User: The patch I want a nanobody to hold is chemically mixed. An oily strand carrying tryptophan, leucine and isoleucine runs beside an acid and a base, and the strand's own backbone has polar groups that need partners. A binder has to cover the grease without stranding the polar groups. The target is UPF0102 protein I6B53_06580 from Actinomycetaceae. Each chain is numbered sequentially.
Target: MQLSHRKALGRAGEEHAVALLKSAGYEVVQRNWRDGRRGELDIIAETPETTVVVEVRTRIGDLHGTPLESVDERKMRRLRGLAAAWAREHACKTHLRIDVMALTVPSTSRQEAVRQCEAGTVDLDSLGVHLQWIEALQ
Starting nanobody: QVQLQESGGGLVQPGGSLRLSCAASGDTSGINLMGWYRQSPGKQRELVATITRRGATVHVYSVKGRFTISRENAKNAWYLQMNSLKPEDTGVYYCHAASLGEPPSWGQGTQVTVSS

The predicted pose of the binder on its target:
């Protein structure tokens, strides 16, 4: 899959994750927030009690499942640092949590996924996307 | 390893209701996401609803307001209450469980048929 297709799929994944969070009762308050050159947070969402940083992963994979791999310690440390920076900048007083949403397009949908990426209109539900949502990743 | 067993499928008239149940056994302590998928004839298996360990729920647009996912932690079970059933809800319903670091687990499937 070409780099441009991976970028289109990633953008579709983030849009899909925003819709899922709203459906689950969260308010999305920030997307693609950057802390200079230190990195980026994909989505920040809230309830009155909790602030959640959501890392979104979108891939094409097997329907019977590639395991959702642990976030390695370096990535996790960076996510925690970025989340702390965001919380400080926004005077966040609620409990802060880091979640992962893994969106997997079945390999049987690969050709259609490529076609949708090329057309600029990616609809993950039409591709049979599978959701793995892991709350409170360390 | 986690084993999943569905029950509650069947034949129902349009507008009717069914309640699907999924029971998990084995090493269930690592389950972070529970859900239901369905496969209609000629289509791919698609998401219907999920519920997280902390109780956040997701229902796809076509079932929102009609279907409700719930869980019963003490029984390692989750349920899909299906109301206002339509012929397009016909398919095989699979329960699904996801754990960090493991392949997802699937049930064998239970048939739901909505027909007059």
């Amino acid at each position: 899959m070409q780099l441009s297709h991976r970028k289109a799929l990633g953008r579709a994944g983030e849009e899909h994750a925003v819709a899922l969070l709203k459906s689950a009762g969260y308010e999305v308050v920030q997307r693609n927030w950057r802390d200079g050159r230190r990195g980026e947070l994909d989505i920040i969402a809230e309830t009155p009690e909790t602030t959640v940083v959501v890392e979104v992963r979108t891939r094409i994979g097997d329907l019977h499942g590639t395991p959702l791999e642990s976030v390695d310690e370096r990535k996790m440390r960076r996510l925690r640092g970025l989340a702390a920076a965001w919380a400080r900048e926004h005077a966040c007083k609620t409990h802060l949590r880091i979640d992962v949403m893994a969106l997997t397009v079945p390999s049987t949908s690969r050709q259609e996924a490529v076609r949708q990426c090329e057309a600029g209109t990616v609809d993950l539900d039409s591709l049979g996307v599978h959701l793995q949502w892991i709350e409170a990743l360390q | 390893q986690v084993q999943l067993q569905e029950s509650g499928g069947g034949l129902v008239q349009p507008g009717g209701s069914l309640r699907l149940s999924c029971a998990a056994s084995g090493d269930t302590s690592g389950i972070n996401l529970m859900g239901w998928y369905r496969q209609s004839p000629g289509k791919q298996r698609e998401l219907v609803a999920t519920i997280t360990r902390r109780g956040a729920t997701v229902h796809v647009y076509s079932v929102k307001g009609r279907f409700t996912i719930s869980r019963e932690n003490a029984k390692n079970a989750w349920y899909l209450q299906m109301n206002s059933l339509k012929p397009e809800d016909t398919g095989v319903y699979y329960c699904h469980a996801a754990s960090l670091g493991e392949p997802p687990s699937w049930g064998q499937g239970t048939q739901v048929t909505v027909s007059s």
What does the starting design do there?

Reply: Structures and outcomes here are all computed, not measured, so real binding may differ. In the starting model, CDR1 and CDR2 of the binder lie along the target's strand from L131 to E135. CDR3 reaches toward the target's P67, L68 and L137. In the framework, the binder's Y37 and W106 both rest on the target's H130, and Y37 also hydrogen-bonds to the backbone of L131. This design is the first reference.

User: Start in CDR3 with L100S and G101D. L100 sits against the target's L68, S70 and L137, and G101 shares a backbone-to-backbone hydrogen bond with L68. Might this double variant be expected to bind the target more poorly?

Reply: Yes, much poorer binding is predicted, so the reference stays as it was. The model finds no clear placement for S100 or D101, so their contacts can't be read. One possible reason is that serine, small and polar, offers the oily L68 and L137 far less than leucine does. The two edits came together, so neither can be blamed alone.

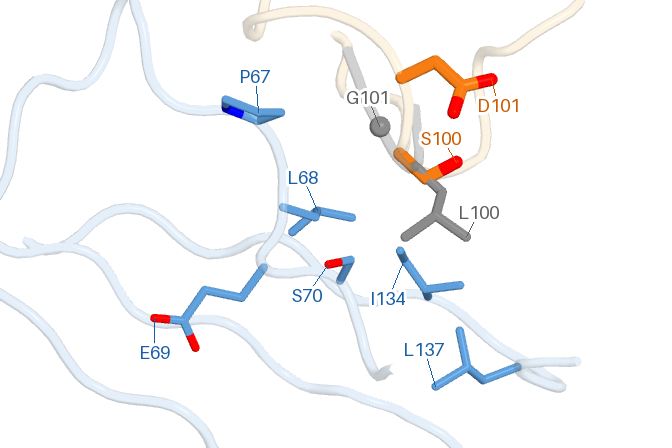
Close-up of L100S and G101D, with old side chains in gray, new ones in orange and the target's P67, L68, E69, S70, I134 and L137 in blue. Each close-up shows one of several predicted models, with close polar atoms joined by dashes; the description keeps to bonds found in a majority of the models.

User: Next, L33Q in CDR1 with P103N in CDR3. L33 lies on the target's L131, Q132 and W133, while P103 rests on P67. Do these edits favour or disfavour binding to the target?

Reply: They are predicted to favour it, by a large margin, and Q33 and N103 are carried into the new reference. Q33 still lies against Q132 and W133, and its side chain now hydrogen-bonds to the backbone of W133. N103 has only light contact with H64, G65 and T66. The likely gain is at 33, where an amide can satisfy a polar backbone group and leucine cannot, but the pair was not separated.

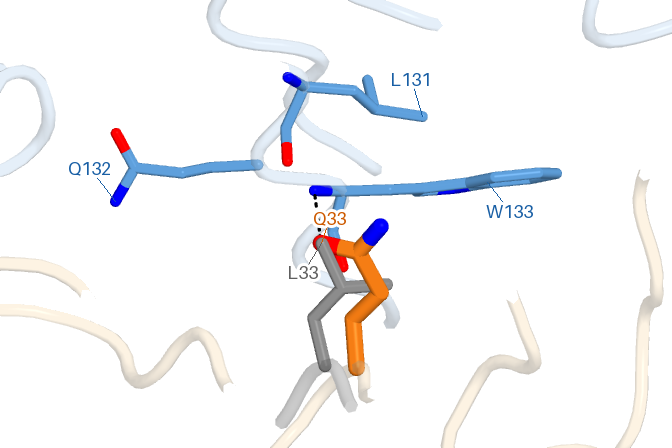
Close-up of L33Q beside the target's L131, Q132 and W133.

User: Now T52S and T57I in CDR2, with N103P in CDR3. T52 covers the target's W133 and E135 and hydrogen-bonds to E135. T57 only grazes S23 and A24, and N103 has its light loop contacts. Does this give the target a stronger partner than the reference?

Reply: No, a much weaker one is predicted, and the reference is unchanged. S52 keeps the hydrogen bond and its contact with E135, but its contact with W133 is gone. I57 grazes the same two residues as before, and P103 returns to P67. The binder's W106 even gains a hydrogen bond to the backbone of L63. Serine lacks threonine's methyl group, which may explain the lost contact with W133, though three edits share the result.

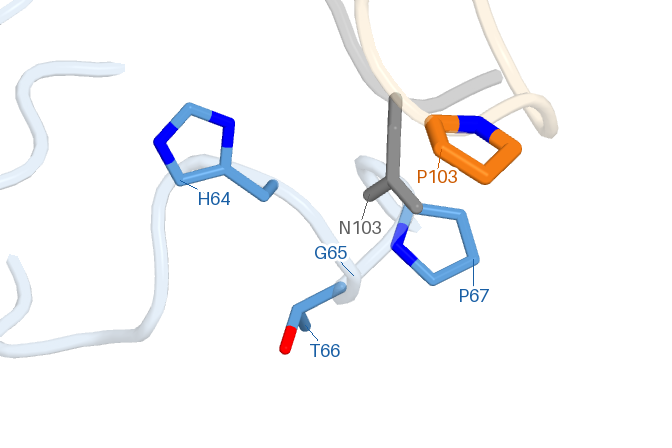
Close-up of N103P beside the target's H64, G65, T66 and P67.

User: Back to position 33, with Q33Y, plus S99M and P104F in CDR3. Q33 touches the target's Q132 and W133 and bonds to the backbone of W133. S99 lightly meets I134, and P104 lightly meets Q132. Is binding lost with these three?

Reply: Yes, binding is predicted to decline sharply, and the reference stands. None of the three new side chains has a placement the model is sure of. Tyrosine lacks the amide that Q33 uses on the strand, which may matter, but the structure can't confirm it, and the CDR3 edits may contribute.

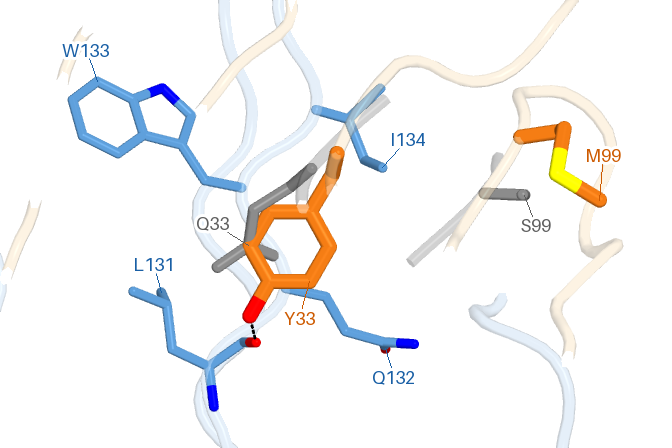
Close-up of Q33Y and S99M beside the target's L131, Q132, W133 and I134.

User: Consider Q33I with R54Y and T57L in CDR2. Q33 has the contacts just described. R54 lies over the target's R97 and E135, close to the like charge of R97, and its backbone hydrogen-bonds to E135. T57 grazes S23 and A24. Stronger binder, weaker binder, or no change?

Reply: Weaker binder, by a large predicted margin, so nothing is carried forward. Again the new contacts are too uncertain to read. Isoleucine's side chain cannot hydrogen-bond, so the link from 33 to the backbone of W133 would be expected to go. What R54Y and T57L add to the loss is unknown.

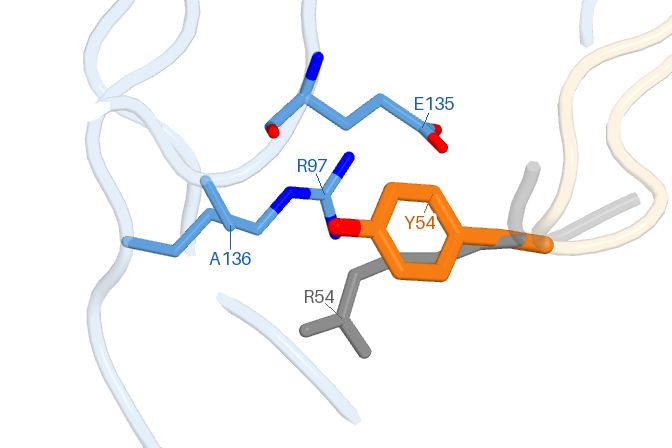
Close-up of R54Y, laid onto the earlier design's pose, beside the target's R97, E135 and A136.

User: Try an aromatic ring at 33 with Q33F, together with R54H. The old residues do what they did before: Q33 on Q132, W133 and the backbone of W133, and R54 on R97 and E135. Might this variant be expected to bind more poorly?

Reply: Yes, much more poorly, according to the prediction, and the reference holds. F33 covers L131, Q132 and W133, so it gains oily contact but loses the hydrogen bond. H54 keeps its backbone bond to E135 and adds another hydrogen bond to that residue, but no longer touches R97. Elsewhere, the binder's R45 gains contact with H64, while A98 leaves Q132 and W106 leaves H130. The missing polar link at 33 is a plausible cause, but not an isolated one.

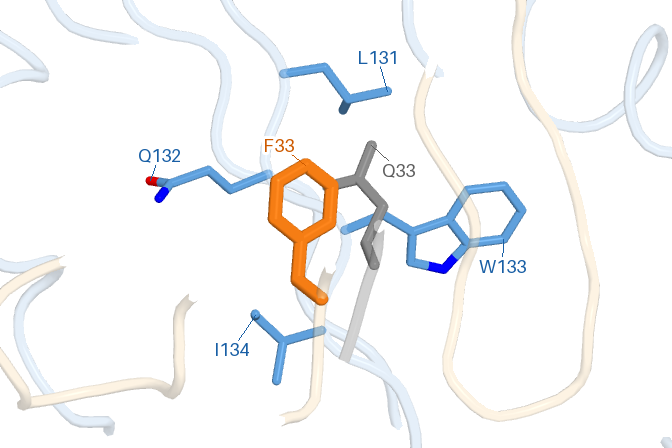
Close-up of Q33F beside the target's L131, Q132, W133 and I134.

User: What about G30S in CDR1, Q33L, and N103P in CDR3? G30 has no steady contact with the target, Q33 has its amide link to the strand, and N103 touches H64, G65 and T66 lightly. Comment on whether the set favours or disfavours binding.

Reply: It is predicted to disfavour binding strongly, and the reference remains. L33 lies on L131, Q132 and W133 without a hydrogen bond, P103 sits against G65, and S30 finds no steady contact. This is the starting design plus G30S, so it agrees with the earlier gain from Q33 and N103 together. As before, leucine's inability to hydrogen-bond is the likeliest reason, but the test doesn't separate 33 from 103.

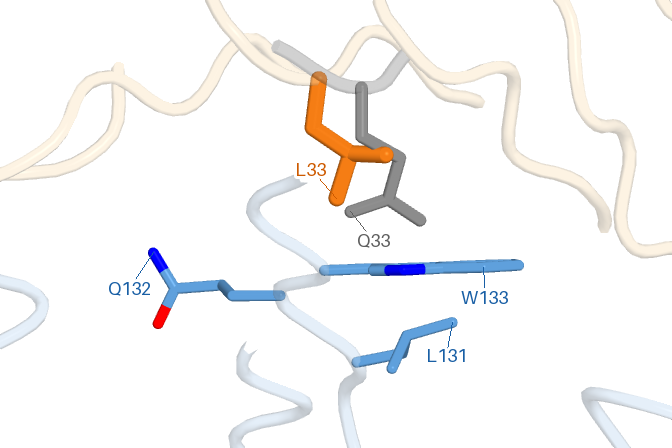
Close-up of Q33L beside the target's L131, Q132 and W133.

User: Now two arginines in CDR3, S99R and G101R. S99 only brushes the target's I134, and in the current reference G101 only brushes L68. Could you check whether this makes a stronger partner than the reference?

Reply: Yes, a stronger partner is predicted, and R99 and R101 join Q33 and N103 in the new reference. R101's side chain hydrogen-bonds to the backbone of V71, while R99 makes light contact with L68, Q132 and I134. Glycine has no side chain to offer V71, so R101 is a reasonable source of the gain, though R99 arrived with it.

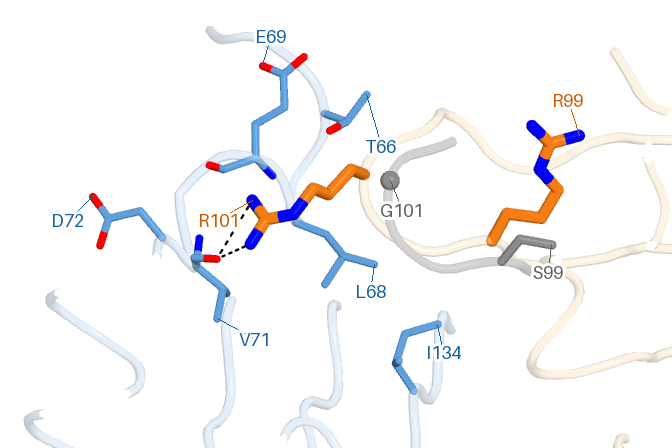
Close-up of G101R and S99R beside the target's T66, L68, E69, V71, D72 and I134.

User: Next, V58T in CDR2 and L100V in CDR3. V58 nestles against the target's L20, S23 and A24, and L100 against L68 and L137. Is binding lost?

Reply: Yes, a large decline is predicted, and the reference is kept. T58 touches L20 and W133, and V100 keeps L68 but not L137. There are gains: N32 bonds to the backbone of E135, Q44 to T108, and R101 rests on L68. Against them, R53 loses its backbone bond to E135, and P104 its contact with Q132. Threonine is more polar than valine, and valine is smaller than leucine, so the pair probably covers the oily surface less well.

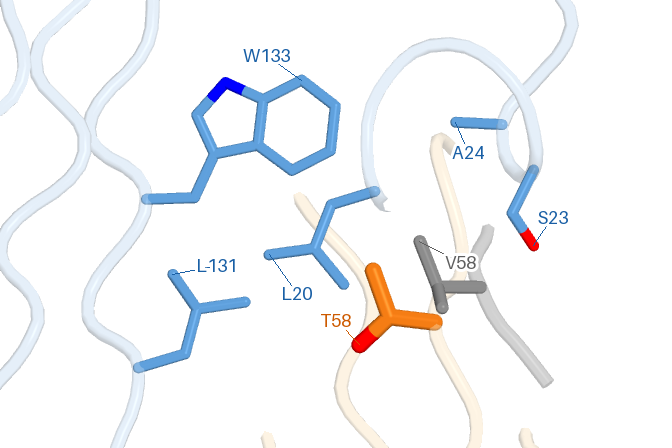
Close-up of V58T beside the target's L20, S23, A24, L131 and W133.

User: Then a different pair, V58I with R99D. V58 has the same L20, S23 and A24 contacts, and R99 lightly touches L68, Q132 and I134. Which bin: stronger, weaker, or no change?

Reply: No change is predicted, so V58 and R99 stay in the reference. I58 meets L20, A24 and W133, while D99 only grazes Q132. L100 shifts from L137 to I134, N32 loses I134, and R53 loses its backbone bond to E135. Isoleucine is as oily as valine, which may be why 58 tolerates it. Reversing the charge at 99 costs nothing visible here, but one edit could be hiding the other's effect.

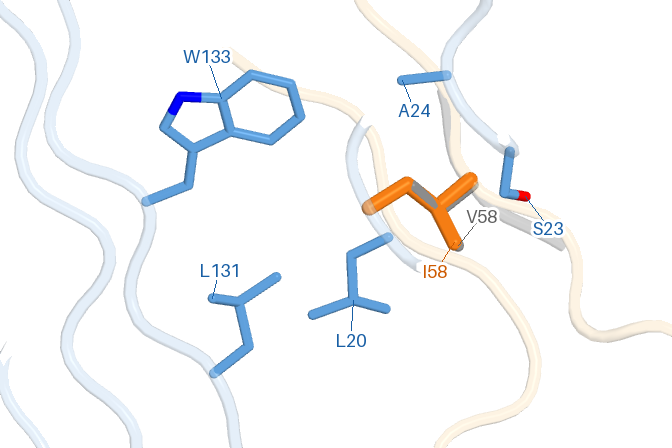
Close-up of V58I beside the target's L20, S23, A24, L131 and W133.

User: Consider M34E in CDR1 with R53Q and R54L in CDR2. M34 has no steady contact with the target. R53's backbone bonds to E135, and R54 lies on R97 and E135, near the like charge of R97, with a backbone bond to E135. Might binding be expected to get poorer?

Reply: No, it is predicted to get better, and E34, Q53 and L54 enter the reference. L54 keeps all of R54's contacts without the positive charge beside R97, and relief of that repulsion is the likely reason. Q53 keeps its backbone bond, and E34 still touches nothing steadily. V58 now reaches W133 instead of A24, and the backbones of R99 and L100 bond to Q132 and T66. N32 loses I134, and Q33 no longer rests on W133. The three edits were not tested apart.

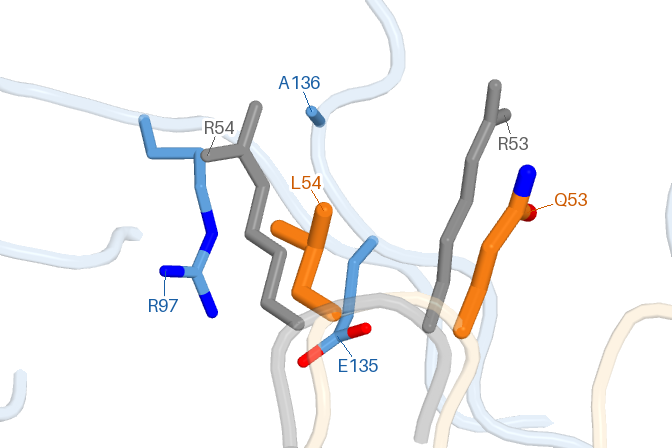
Close-up of R54L and R53Q beside the target's R97, E135 and A136.

User: With that reference, take Q33H and L54N. Q33 now hydrogen-bonds to the backbone of both L131 and W133 and rests on Q132. L54 covers R97 and E135 and has its backbone bond to E135. Do these edits favour binding?

Reply: No, they are predicted to disfavour it strongly, and the reference stays. Neither new residue is placed clearly enough to read its contacts. Histidine can hydrogen-bond too, but it is not an amide and may not serve both backbone partners. That is tentative, since L54N may be just as responsible.

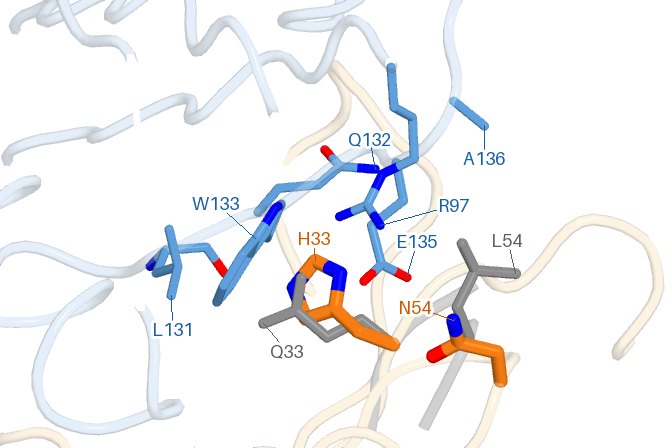
Close-up of L54N and Q33H, laid onto the earlier design's pose, beside the target's R97, L131, Q132, W133, E135 and A136.

User: How about T52I in CDR2 with N103Y in CDR3? T52 touches W133 and E135 and hydrogen-bonds to E135. N103 makes light contact with D62, G65 and T66. Is the result a stronger partner than the reference?

Reply: No, a much weaker one is predicted, and T52 and N103 are retained. I52 still covers W133 and E135, but its hydrogen bond is gone, as isoleucine has no hydroxyl. That loss is a likely contributor. Y103 rests on G65, and L100's backbone bond to T66 disappears, so position 103 may share the blame.

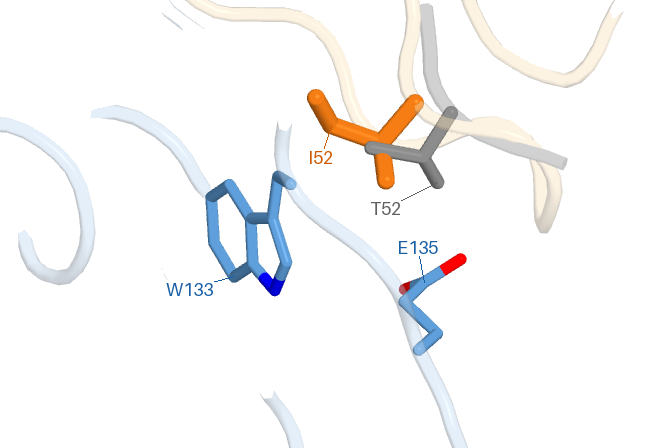
Close-up of T52I beside the target's W133 and E135.

User: Position 52 again, with T52R and G55E, both in CDR2. T52 has the same contacts with W133 and E135, and G55 has no steady contact. Is binding lost?

Reply: Yes, a steep decline is predicted, and the reference is unchanged. Arginine's charge is opposite to that of E135, so charge alone would have argued for it. Its much greater size may be the obstacle where threonine fits, but the model gives no clear placement for R52 or E55, and the cause stays open.

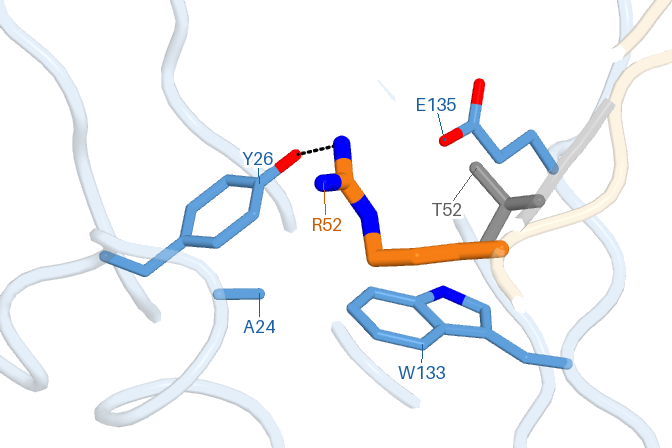
Close-up of T52R beside the target's A24, Y26, W133 and E135.

User: Take L54K and H59R in CDR2 with L100M in CDR3. L54 covers R97 and E135, with a backbone bond to E135. H59's backbone bonds to S23. L100 rests on I134, and its backbone bonds to T66. Which bin does this go in?

Reply: Weaker binder, with a large predicted loss, so all three old residues stay. The new contacts can't be read with confidence. Lysine would bring a positive charge back near R97, a plausible penalty, but H59R and L100M cannot be cleared.

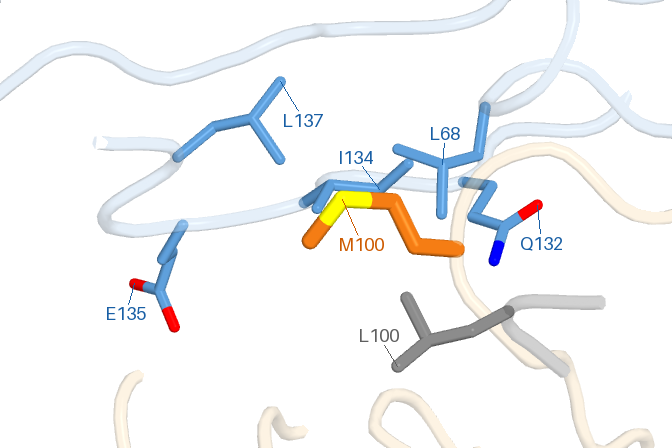
Close-up of L100M, laid onto the earlier design's pose, beside the target's L68, Q132, I134, E135 and L137.

User: Which design comes out best overall, and what does this target seem to want?

Reply: The best is the reference that gained E34, Q53 and L54. It is predicted to bind far better than the start, from which it differs by L33Q, M34E, R53Q, R54L, S99R, G101R and P103N.
Best design: QVQLQESGGGLVQPGGSLRLSCAASGDTSGINQEGWYRQSPGKQRELVATITQLGATVHVYSVKGRFTISRENAKNAWYLQMNSLKPEDTGVYYCHAARLRENPSWGQGTQVTVSS

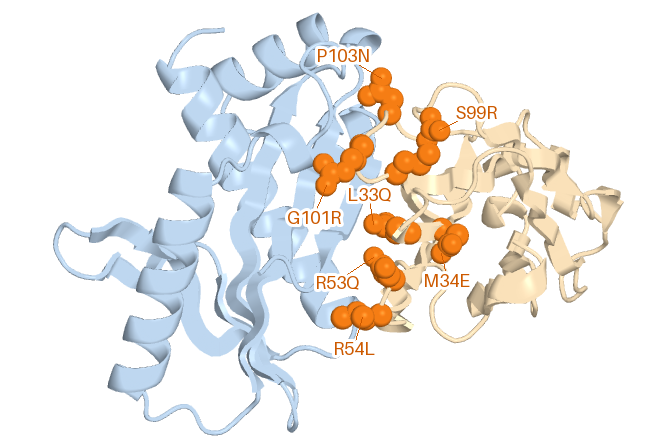
The whole final complex, with the target in pale blue, the binder in pale orange and the side chains that differ from the start as orange spheres.

The predictions favour a binder that lies along the target's strand from H130 to E135 and pairs oily cover with hydrogen bonds.

At 33 they favour glutamine, whose side chain bonds to the strand's backbone. Leucine, isoleucine, phenylalanine, tyrosine and histidine all appeared in weaker designs, though always with other edits. At 52, threonine both touches W133 and bonds to E135. Serine kept the bond but not the tryptophan contact, isoleucine did the reverse, and arginine fared no better.

At 54, next to R97, an uncharged, oily leucine looks best. Lysine, asparagine, histidine and tyrosine came with losses, so removing the charge is not enough by itself. At 53 the bond to E135 comes from the backbone, which both arginine and glutamine allow.

Position 58 appears to want an oily branched side chain, valine or isoleucine, rather than threonine. Leucine at 100 is the safest choice, since serine, valine and methionine all came with losses. Arginine at 101 can reach the backbone of V71, whereas aspartate there accompanied a loss. The side chain at 99 matters less clearly. Asparagine at 103 is favoured over proline or tyrosine, but its contacts are too light to say why.

Y37 and W106 hold H130 in the final model and were never varied, so keeping them is the cautious choice. What to avoid, on these predictions, is grease at 33 that leaves the strand's backbone unpaired, positive charge at 54 beside R97, and trimming the oily contacts at 58 and 100.